The starting design was a 64-residue helical minibinder that sat with its first and third helices against the helicase ATP-binding domain of human ATP-dependent DNA helicase Q4.

Target: VMRILSGISTLLVLPTGAGKSLCYQLPALLYSRRSPCLTLVVSPLLSLMDDQVSGLPPCLKAACIHSGMTRKQRESVLQKIRAAQVHVLMLTPEALVGAGGLPPAAQLPPVAFACIDEAHCLSQWSHNFRPCYLRVCKVLRERMGVHCFLGLTATATRRTASDVAQHLAVAEEP

Starting binder: SFDREVFELLEGLVDNYSVEEMRRRREEVERELERMAERNGESPENLFIVFEIFLDEAEVLSEQ

Structure prediction before any mutation:
């Protein structure tokens, strides 16, 4: 039912609290043990991104790309990604859709799935709607070939959750 | 970090036990997750959800 490893897109509405990051870390672990692959995590909060990267367990090599990085720093991360030395890549929505986004999918390891953190930002029915998030999903599908999405949010009405599920193309509700 | 401790627990379980063994010991694992949450002032409910999802995903892997 909720099976990221089966390629099924999923939306998780979890209350605020510990364990939310484990929702993408654990499938990333399981995928990384099967083959070289990349897990993408799109998160809106640049100020938390460095902490999120340093908080990943050592067995999950993590990196980030965001607007606060120099060109040299970004290029260094991209070289590690091409060499399959990164398991989890964290991005802001703006970094993914803007100038200096990711290279074409053919130049990267296969993307196993993309996690959309704060997924309620996809819905205009949410107080925190961010139109940039709609472009994120388009870029991931069309340029990166991503077919499996994991949406995470702590706050969603049934209307907001349904809208987000439609944007993520959740095929089966748990 | 708390989330790292939980990750390491679950990583160790999948490394050392079959999914069937982990399901048989489900209550034991959930009690440990509860104790870990209490030590950190956290609610354990998210961890129970995470563990169930993890077991389901590990099962898919074992069938391949």
């Amino acid at each position: 039912v909720m099976r990221i490893l089966s390629g099924i897109s999923t939306l998780l509405v979890l209350p605020t609290g510990a364990g939310k990051s484990l929702c993408y870390q654990l499938p990333a672990l399981l995928y990384s043990r099967r083959s070289p692959c990349l897990t993408l995590v799109v998160s809106p909060l640049l100020s938390l991104m460095d902490d999120q990267v340093s908080g990943l367990p050592p067995c999950l090599k993590a990196a980030c790309i965001h607007s606060g990085m120099t060109r040299k720093q970004r290029e260094s991360v991209l070289q590690k990604i091409r060499a399959a030395q990164v398991h989890v890549l964290m991005l802001t929505p703006e970094a993914l859709v803007g100038a200096g986004g990711l290279p074409p999918a053919a130049q990267l390891p296969p993307v196993a799935f993309a996690c959309i953190d704060e997924a309620h930002c996809l819905s205009q029915w949410s107080h925190n709607f961010r139109p940039c998030y709609l472009r994120v999903c388009k870029v991931l599908r069309e340029r990166m070939g991503v077919h499996c999405f994991l949406g995470l949010t702590a706050t969603a009405t049934r209307r907001t959750a349904s809208d987000v599920a439609q944007h993520l193309a959740v095929a089966e509700e748990p | 970090s708390f989330d790292r401790e939980v990750f390491e627990l679950l990583e160790g379980l999948v490394d050392n036990y079959s999914v069937e063994e982990m399901r048989r010991r489900r209550e034991e694992v959930e009690r440990e997750l509860e104790r870990m949450a209490e030590r950190n002032g956290e609610s354990p409910e998210n961890l129970f959800i995470v563990f169930e999802i993890f077991l389901d995903e590990a099962e898919v892997l074992s069938e391949q």

Binder Phe7 lay in a leucine-rich patch, while binder Asp3 and Asn46 hydrogen-bonded to the target's Pro15–Ser21 stretch. All structures and binding outcomes here were computed, not measured.

The first variant combined p.Val14Leu, p.Glu27Pro and p.Glu57Met. The valine had grazed target Arg33, binder Glu27 had no lasting contact, and binder Glu57 touched target Leu5. It came out behind the start in the prediction. The methionine reached more hydrophobic residues, but proline may have disrupted the second helix.

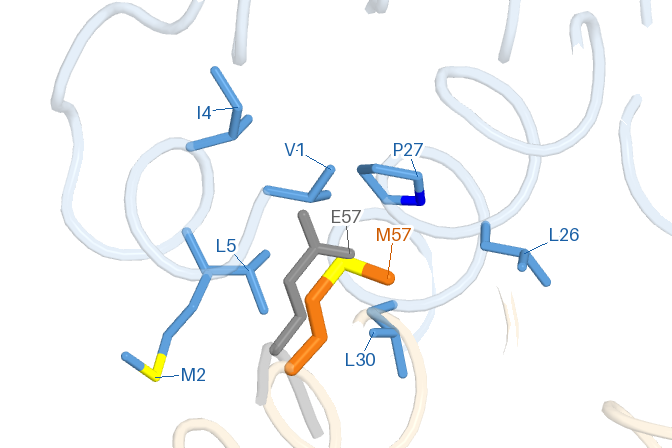
p.Glu57Met near target Leu5, Leu26 and Leu30, with the old side chain gray, the new orange and the target blue. In every panel, a dashed line is a polar contact in that particular model; the text follows the consensus of the predictions, so the two can differ.

Next, p.Ile49Leu changed a residue resting on target Leu14. The prediction was essentially unchanged, so the start remained the current lead. Leucine, similar in size, kept that contact.

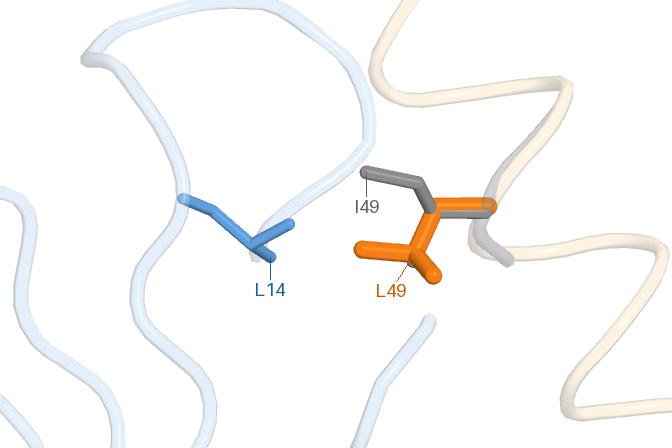
p.Ile49Leu beside target Leu14.

The edits p.Glu42Gln, p.Ile49Met, p.Val50Ile and p.Val60Ala replaced residues touching target Ala18, Leu14, Leu22 and Leu5, respectively. The calculation disfavored the set. Glutamine added a hydrogen bond and isoleucine packed more broadly, but alanine lost target Leu5, perhaps outweighing those gains.

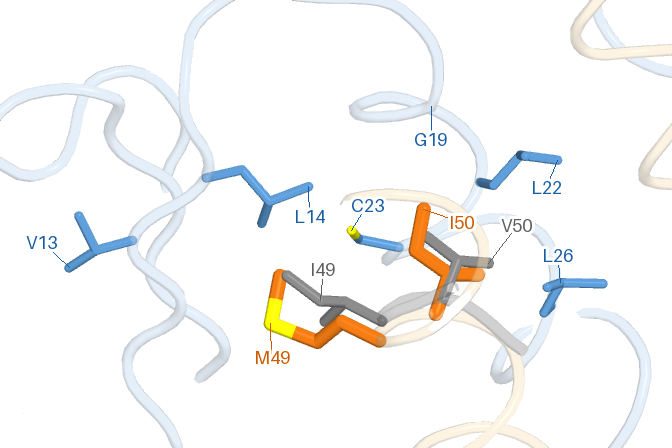
p.Val50Ile and p.Ile49Met near target Leu14, Leu22 and Cys23.

Then came p.Glu11Leu, p.Val14Leu and p.Val60Glu. Binder Glu11 had touched target Leu29 and paired with target Arg33, while the valines met target Arg33 (faintly) and Leu5. This variant came out ahead in the prediction and became the current lead. Binder Leu11 made only glancing contact, but binder Leu14 settled against target Leu30 and Arg33. The new glutamate formed a salt bridge with target Arg3 and a hydrogen bond with target Ser6, plausibly suiting that polar edge better than valine.

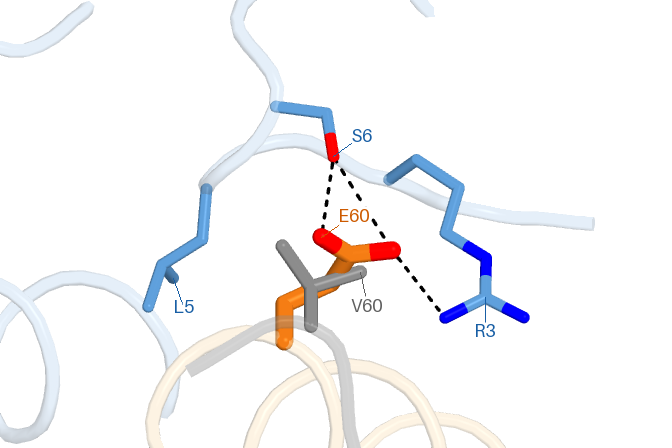
p.Val60Glu with target Arg3, Leu5 and Ser6.

On that background, p.Asp15Asn, p.Val50Ile, p.Ile53Met and p.Leu61Met were tried together. The aspartate had a salt bridge to target Arg33. The valine had touched target Gly19 and Leu22, the isoleucine target Met2 and Leu12, and the leucine target Leu5, Leu30 and Arg34. The combination was predicted to stabilize the complex and was kept. Asparagine hydrogen-bonded to target Arg33, the methionines retained most contacts, and binder Ile50 added target Cys23. Fuller packing may have helped, though no edit was isolated.

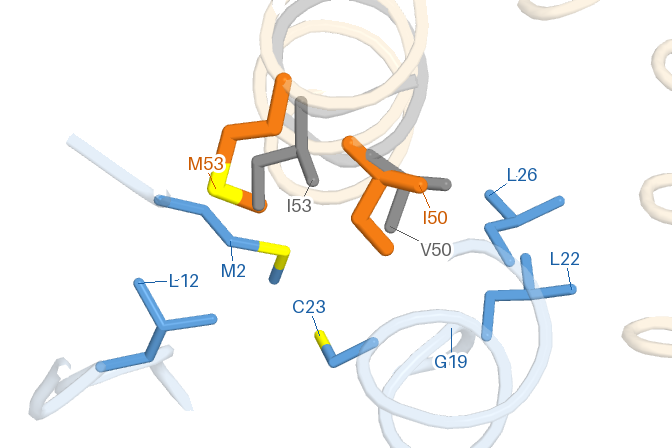
p.Val50Ile and p.Ile53Met near target Met2, Leu12, Leu22 and Cys23.

Another variant carried p.Leu10Phe, p.Val19Ala, p.Glu52Asp and p.Glu57Met. The leucine had touched target Leu26, binder positions 19 and 52 had no regular partner, and binder Glu57 by now hydrogen-bonded to the target's Arg3–Leu5 backbone. It finished level with the current lead in the prediction and was dropped. Phenylalanine kept target Leu26, and methionine traded the hydrogen bonds for hydrophobic packing. Binder Glu60 regained a lapsed salt bridge to target Arg3, possibly compensating.

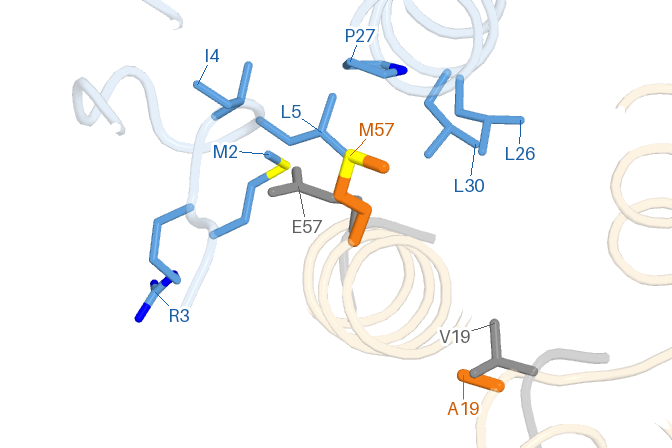
p.Glu57Met and p.Val19Ala, with target Met2–Leu5, Leu26 and Leu30.

With p.Leu10Phe, p.Leu11Phe and p.Ile50Trp, aromatics replaced the leucines on target Leu26 and Leu29 and the isoleucine on target Gly19, Leu22 and Cys23. The calculation strongly disfavored this. No reliable pose emerged, so crowding by tryptophan, in a site that had accommodated valine and isoleucine, was only a guess.

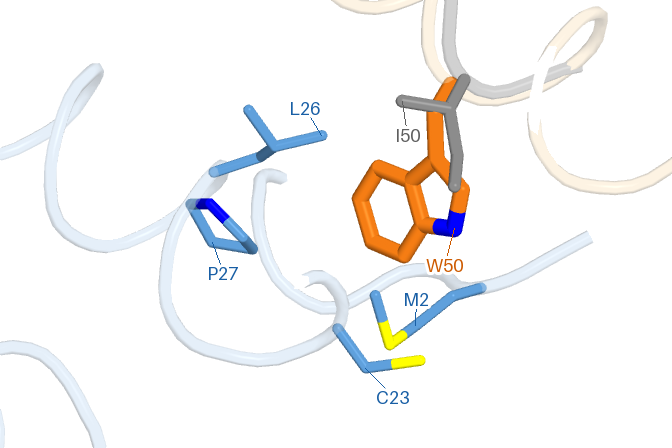
p.Ile50Trp near target Cys23, Leu26 and Pro27, with the old binder overlaid on the new pose.

Tried alone, p.Glu57Met removed the glutamate bonded to the target's Arg3–Leu5 backbone. It was predicted to destabilize the complex greatly. Methionine lay against target Met2, Leu5, Leu26, Pro27 and Leu30, but that packing apparently could not make up for leaving backbone groups without a polar partner.

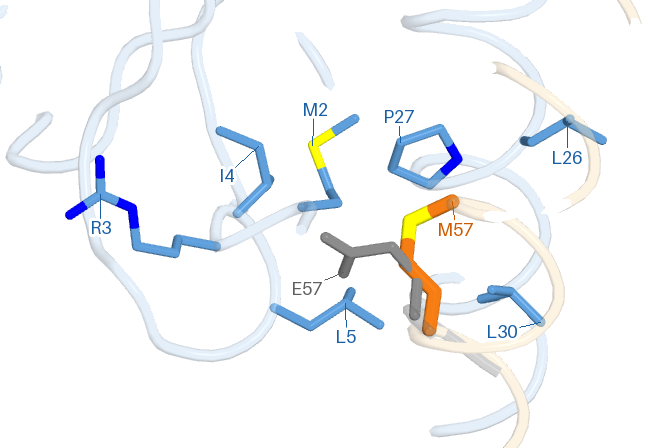
p.Glu57Met among target Met2–Leu5, Leu26, Pro27 and Leu30.

The edit p.Arg4Gly removed a side chain lying over target Pro57 and Pro58. The prediction hardly moved, and the current lead stood. Glycine made no lasting contact, suggesting that the arginine had contributed little.

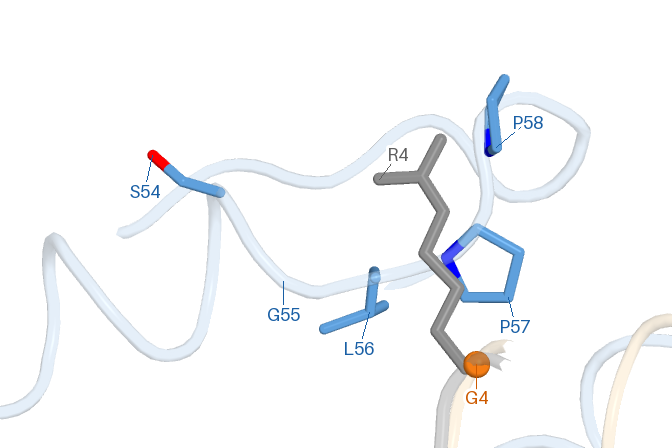
p.Arg4Gly beside target Ser54–Pro58.

Next were p.Ile49Met, p.Glu57Met and p.Ala58Val, where the old residues had met target Leu14, the target's Arg3–Leu5 backbone and target Leu30, respectively. The calculation favored the trio, which became the current lead. Binder Met49 and Val58 kept their predecessors' partners, and binder Met57 packed as it had alone. This time, however, binder Glu60 gained hydrogen bonds to the backbone of target Leu5 and Ser6. These may have replaced the lost ones, and valine may have fitted target Leu30 more snugly. Either way, an edit's effect alone had been a poor guide to the combination.

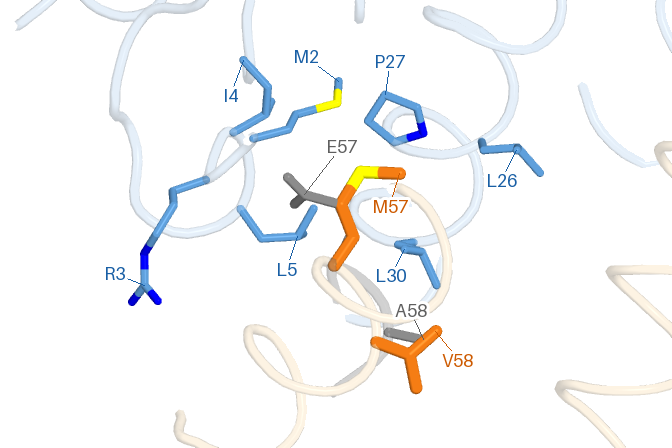
p.Glu57Met and p.Ala58Val near target Leu5, Leu26, Pro27 and Leu30.

A further variant combined p.Asp3Tyr, p.Phe7Asp, p.Leu14Arg and p.Phe54Tyr. The aspartate had bonded to target Gly19 and Ser21, and binder Phe7 had filled the leucine-rich patch. Binder Leu14 had touched target Leu30 and Arg33, and binder Phe54 target Leu26. It came out far behind in the prediction, with no trustworthy placement. Putting a charge into the hydrophobic patch was one plausible cause.

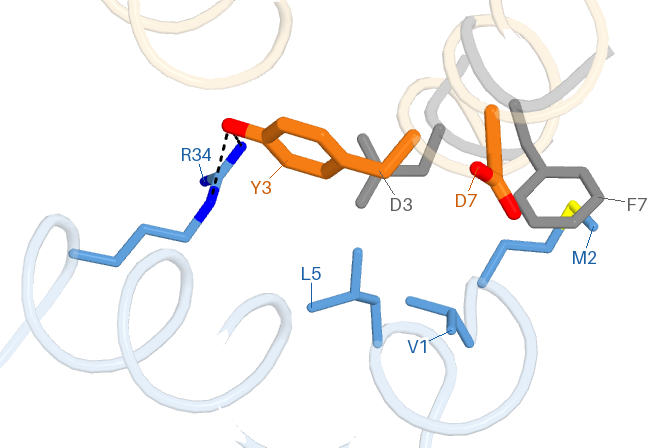
p.Phe7Asp and p.Asp3Tyr with target Val1, Met2, Leu5 and Arg34, the old binder overlaid on the new pose.

The set p.Phe7Leu, p.Glu42Met and p.Asn46Tyr replaced that same phenylalanine, a glutamate touching target Ala18, and the asparagine bonded to the backbone of target Pro15 and Ala18. It was heavily disfavored by the calculation, and its pose was uncertain. Leucine may have underfilled the patch, and tyrosine probably could not reproduce the small amide's bonds.

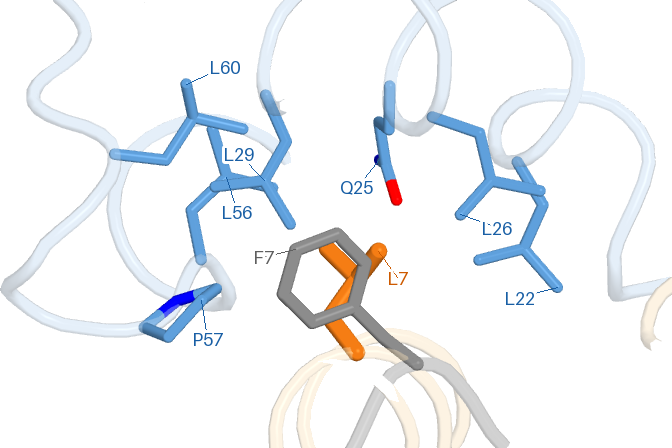
p.Phe7Leu among target Leu22, Leu26, Leu29 and Leu60.

With p.Ser62Glu, the edit fell on a residue lacking a steady target partner. The calculation showed no real preference, and serine stayed. Glutamate found no partner either.

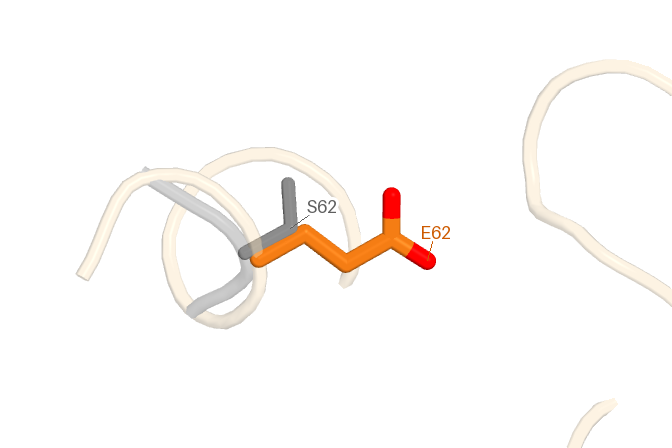
p.Ser62Glu, with no target residue close enough to draw.

The single edit p.Phe2Leu replaced a ring resting on target Ala18. It came out slightly ahead in the prediction and was carried forward. Leucine kept the contact, and binder Asp3 gained packing against target Gly19 and Leu22, perhaps because its neighbor was smaller.

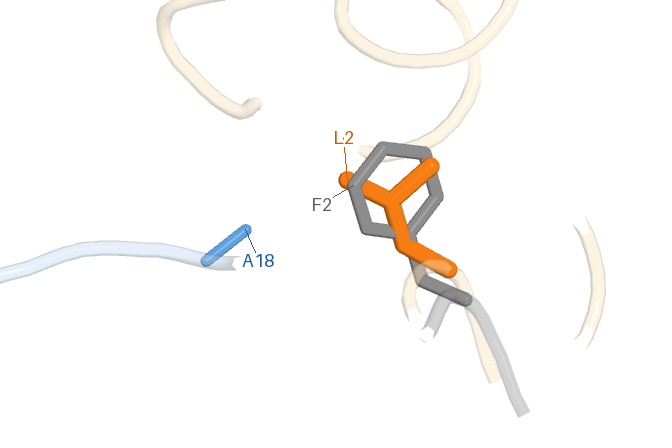
p.Phe2Leu beside target Ala18.

The reversion p.Glu60Val removed a salt bridge to target Arg3 and hydrogen bonds to target Leu5 and Ser6. It was predicted to destabilize the complex sharply. Valine touched target Met2 and Leu5 but offered no polar group, supporting the idea that this edge needed one.

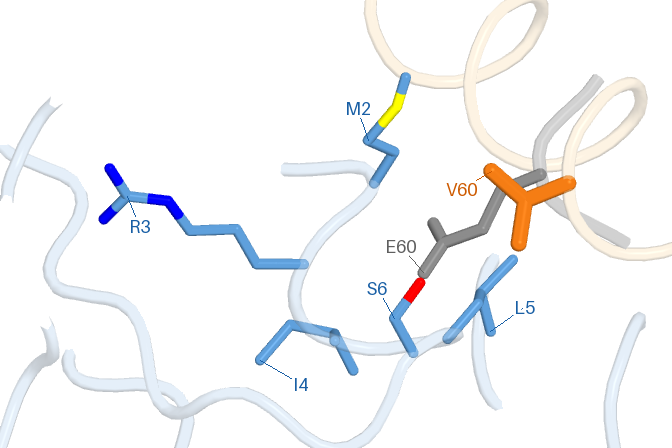
p.Glu60Val beside target Met2–Ser6.

In p.Arg4Ile, the outgoing arginine had bonded to the backbone of target Gly55 and Leu56 and touched target Pro57. Predicted binding stayed about the same, and the edit was not kept. Isoleucine touched only target Gly55, so those bonds seemed dispensable.

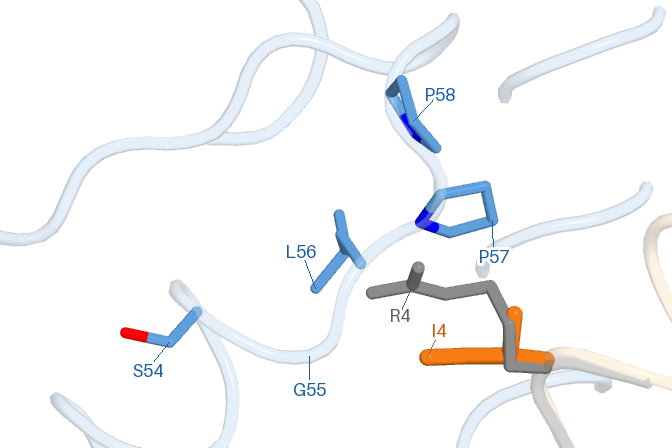
p.Arg4Ile beside target Ser54–Pro58.

The edits p.Asp3Thr, p.Glu42Ile and p.Gln64Glu came together. The aspartate had hydrogen-bonded to target Gly19 and Ser21, the glutamate had touched target Ala18, and the glutamine had bonded to target Leu5, Ser6 and Arg34. The variant fell far behind in the prediction. Binder Glu64 gained a salt bridge to target Arg34, but threonine only touched target Leu22, isoleucine merely brushed target Gly17, and binder Asn46 lost its bond to target Pro15. A looser hold on that loop was a likely cause.

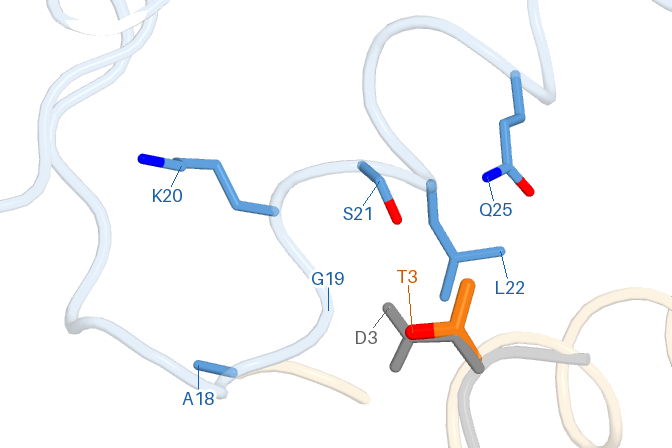
p.Asp3Thr near target Gly19, Ser21 and Leu22.

The best design overall was the one completed by p.Phe2Leu. It also carried p.Glu11Leu, p.Val14Leu, p.Asp15Asn, p.Ile49Met, p.Val50Ile, p.Ile53Met, p.Glu57Met, p.Ala58Val, p.Val60Glu and p.Leu61Met. It came out far ahead of the start in the prediction, with a confidently modelled interface.

Final binder: SLDREVFELLLGLLNNYSVEEMRRRREEVERELERMAERNGESPENLFMIFEMFLDMVEEMSEQ

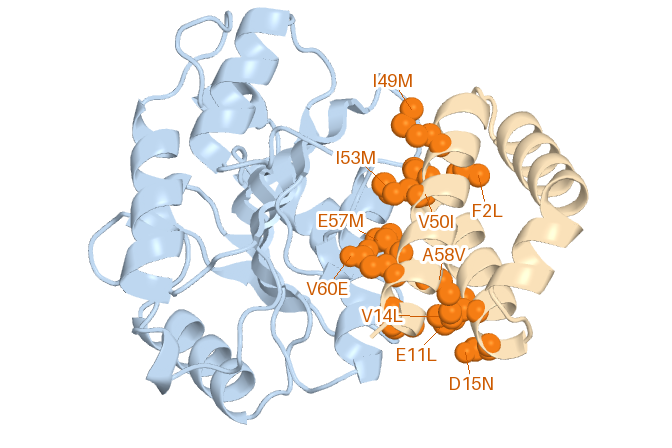
The final complex, with the target pale blue, the binder pale orange and side chains that differ from the start as orange spheres.

For this target, the predictions favored a hydrophobic center with polar anchors on both sides. In the center, binder Phe7 covered target Leu22, Leu26 and Leu29, supported by aliphatic or methionine side chains at binder positions 10, 14, 50, 53 and 58. On one side, binder Asp3 and Asn46 supplied short hydrogen-bonding groups to the target's Pro15–Ser21 stretch. These preferences rested on contacts and grouped edits. The evidence was more direct on the other side, where the calculation favored glutamate at binder position 60, facing target Arg3 and Ser6.

Binder positions 4 and 62 tolerated the changes tried, and position 2 slightly preferred leucine. The predictions argued against removing binder Glu60, or introducing binder Met57 without other polar support for the target's Arg3–Ser6 segment. More tentatively, they argued against shrinking or charging binder Phe7, replacing the short polar anchors, putting tryptophan at binder position 50, or placing proline within a helix.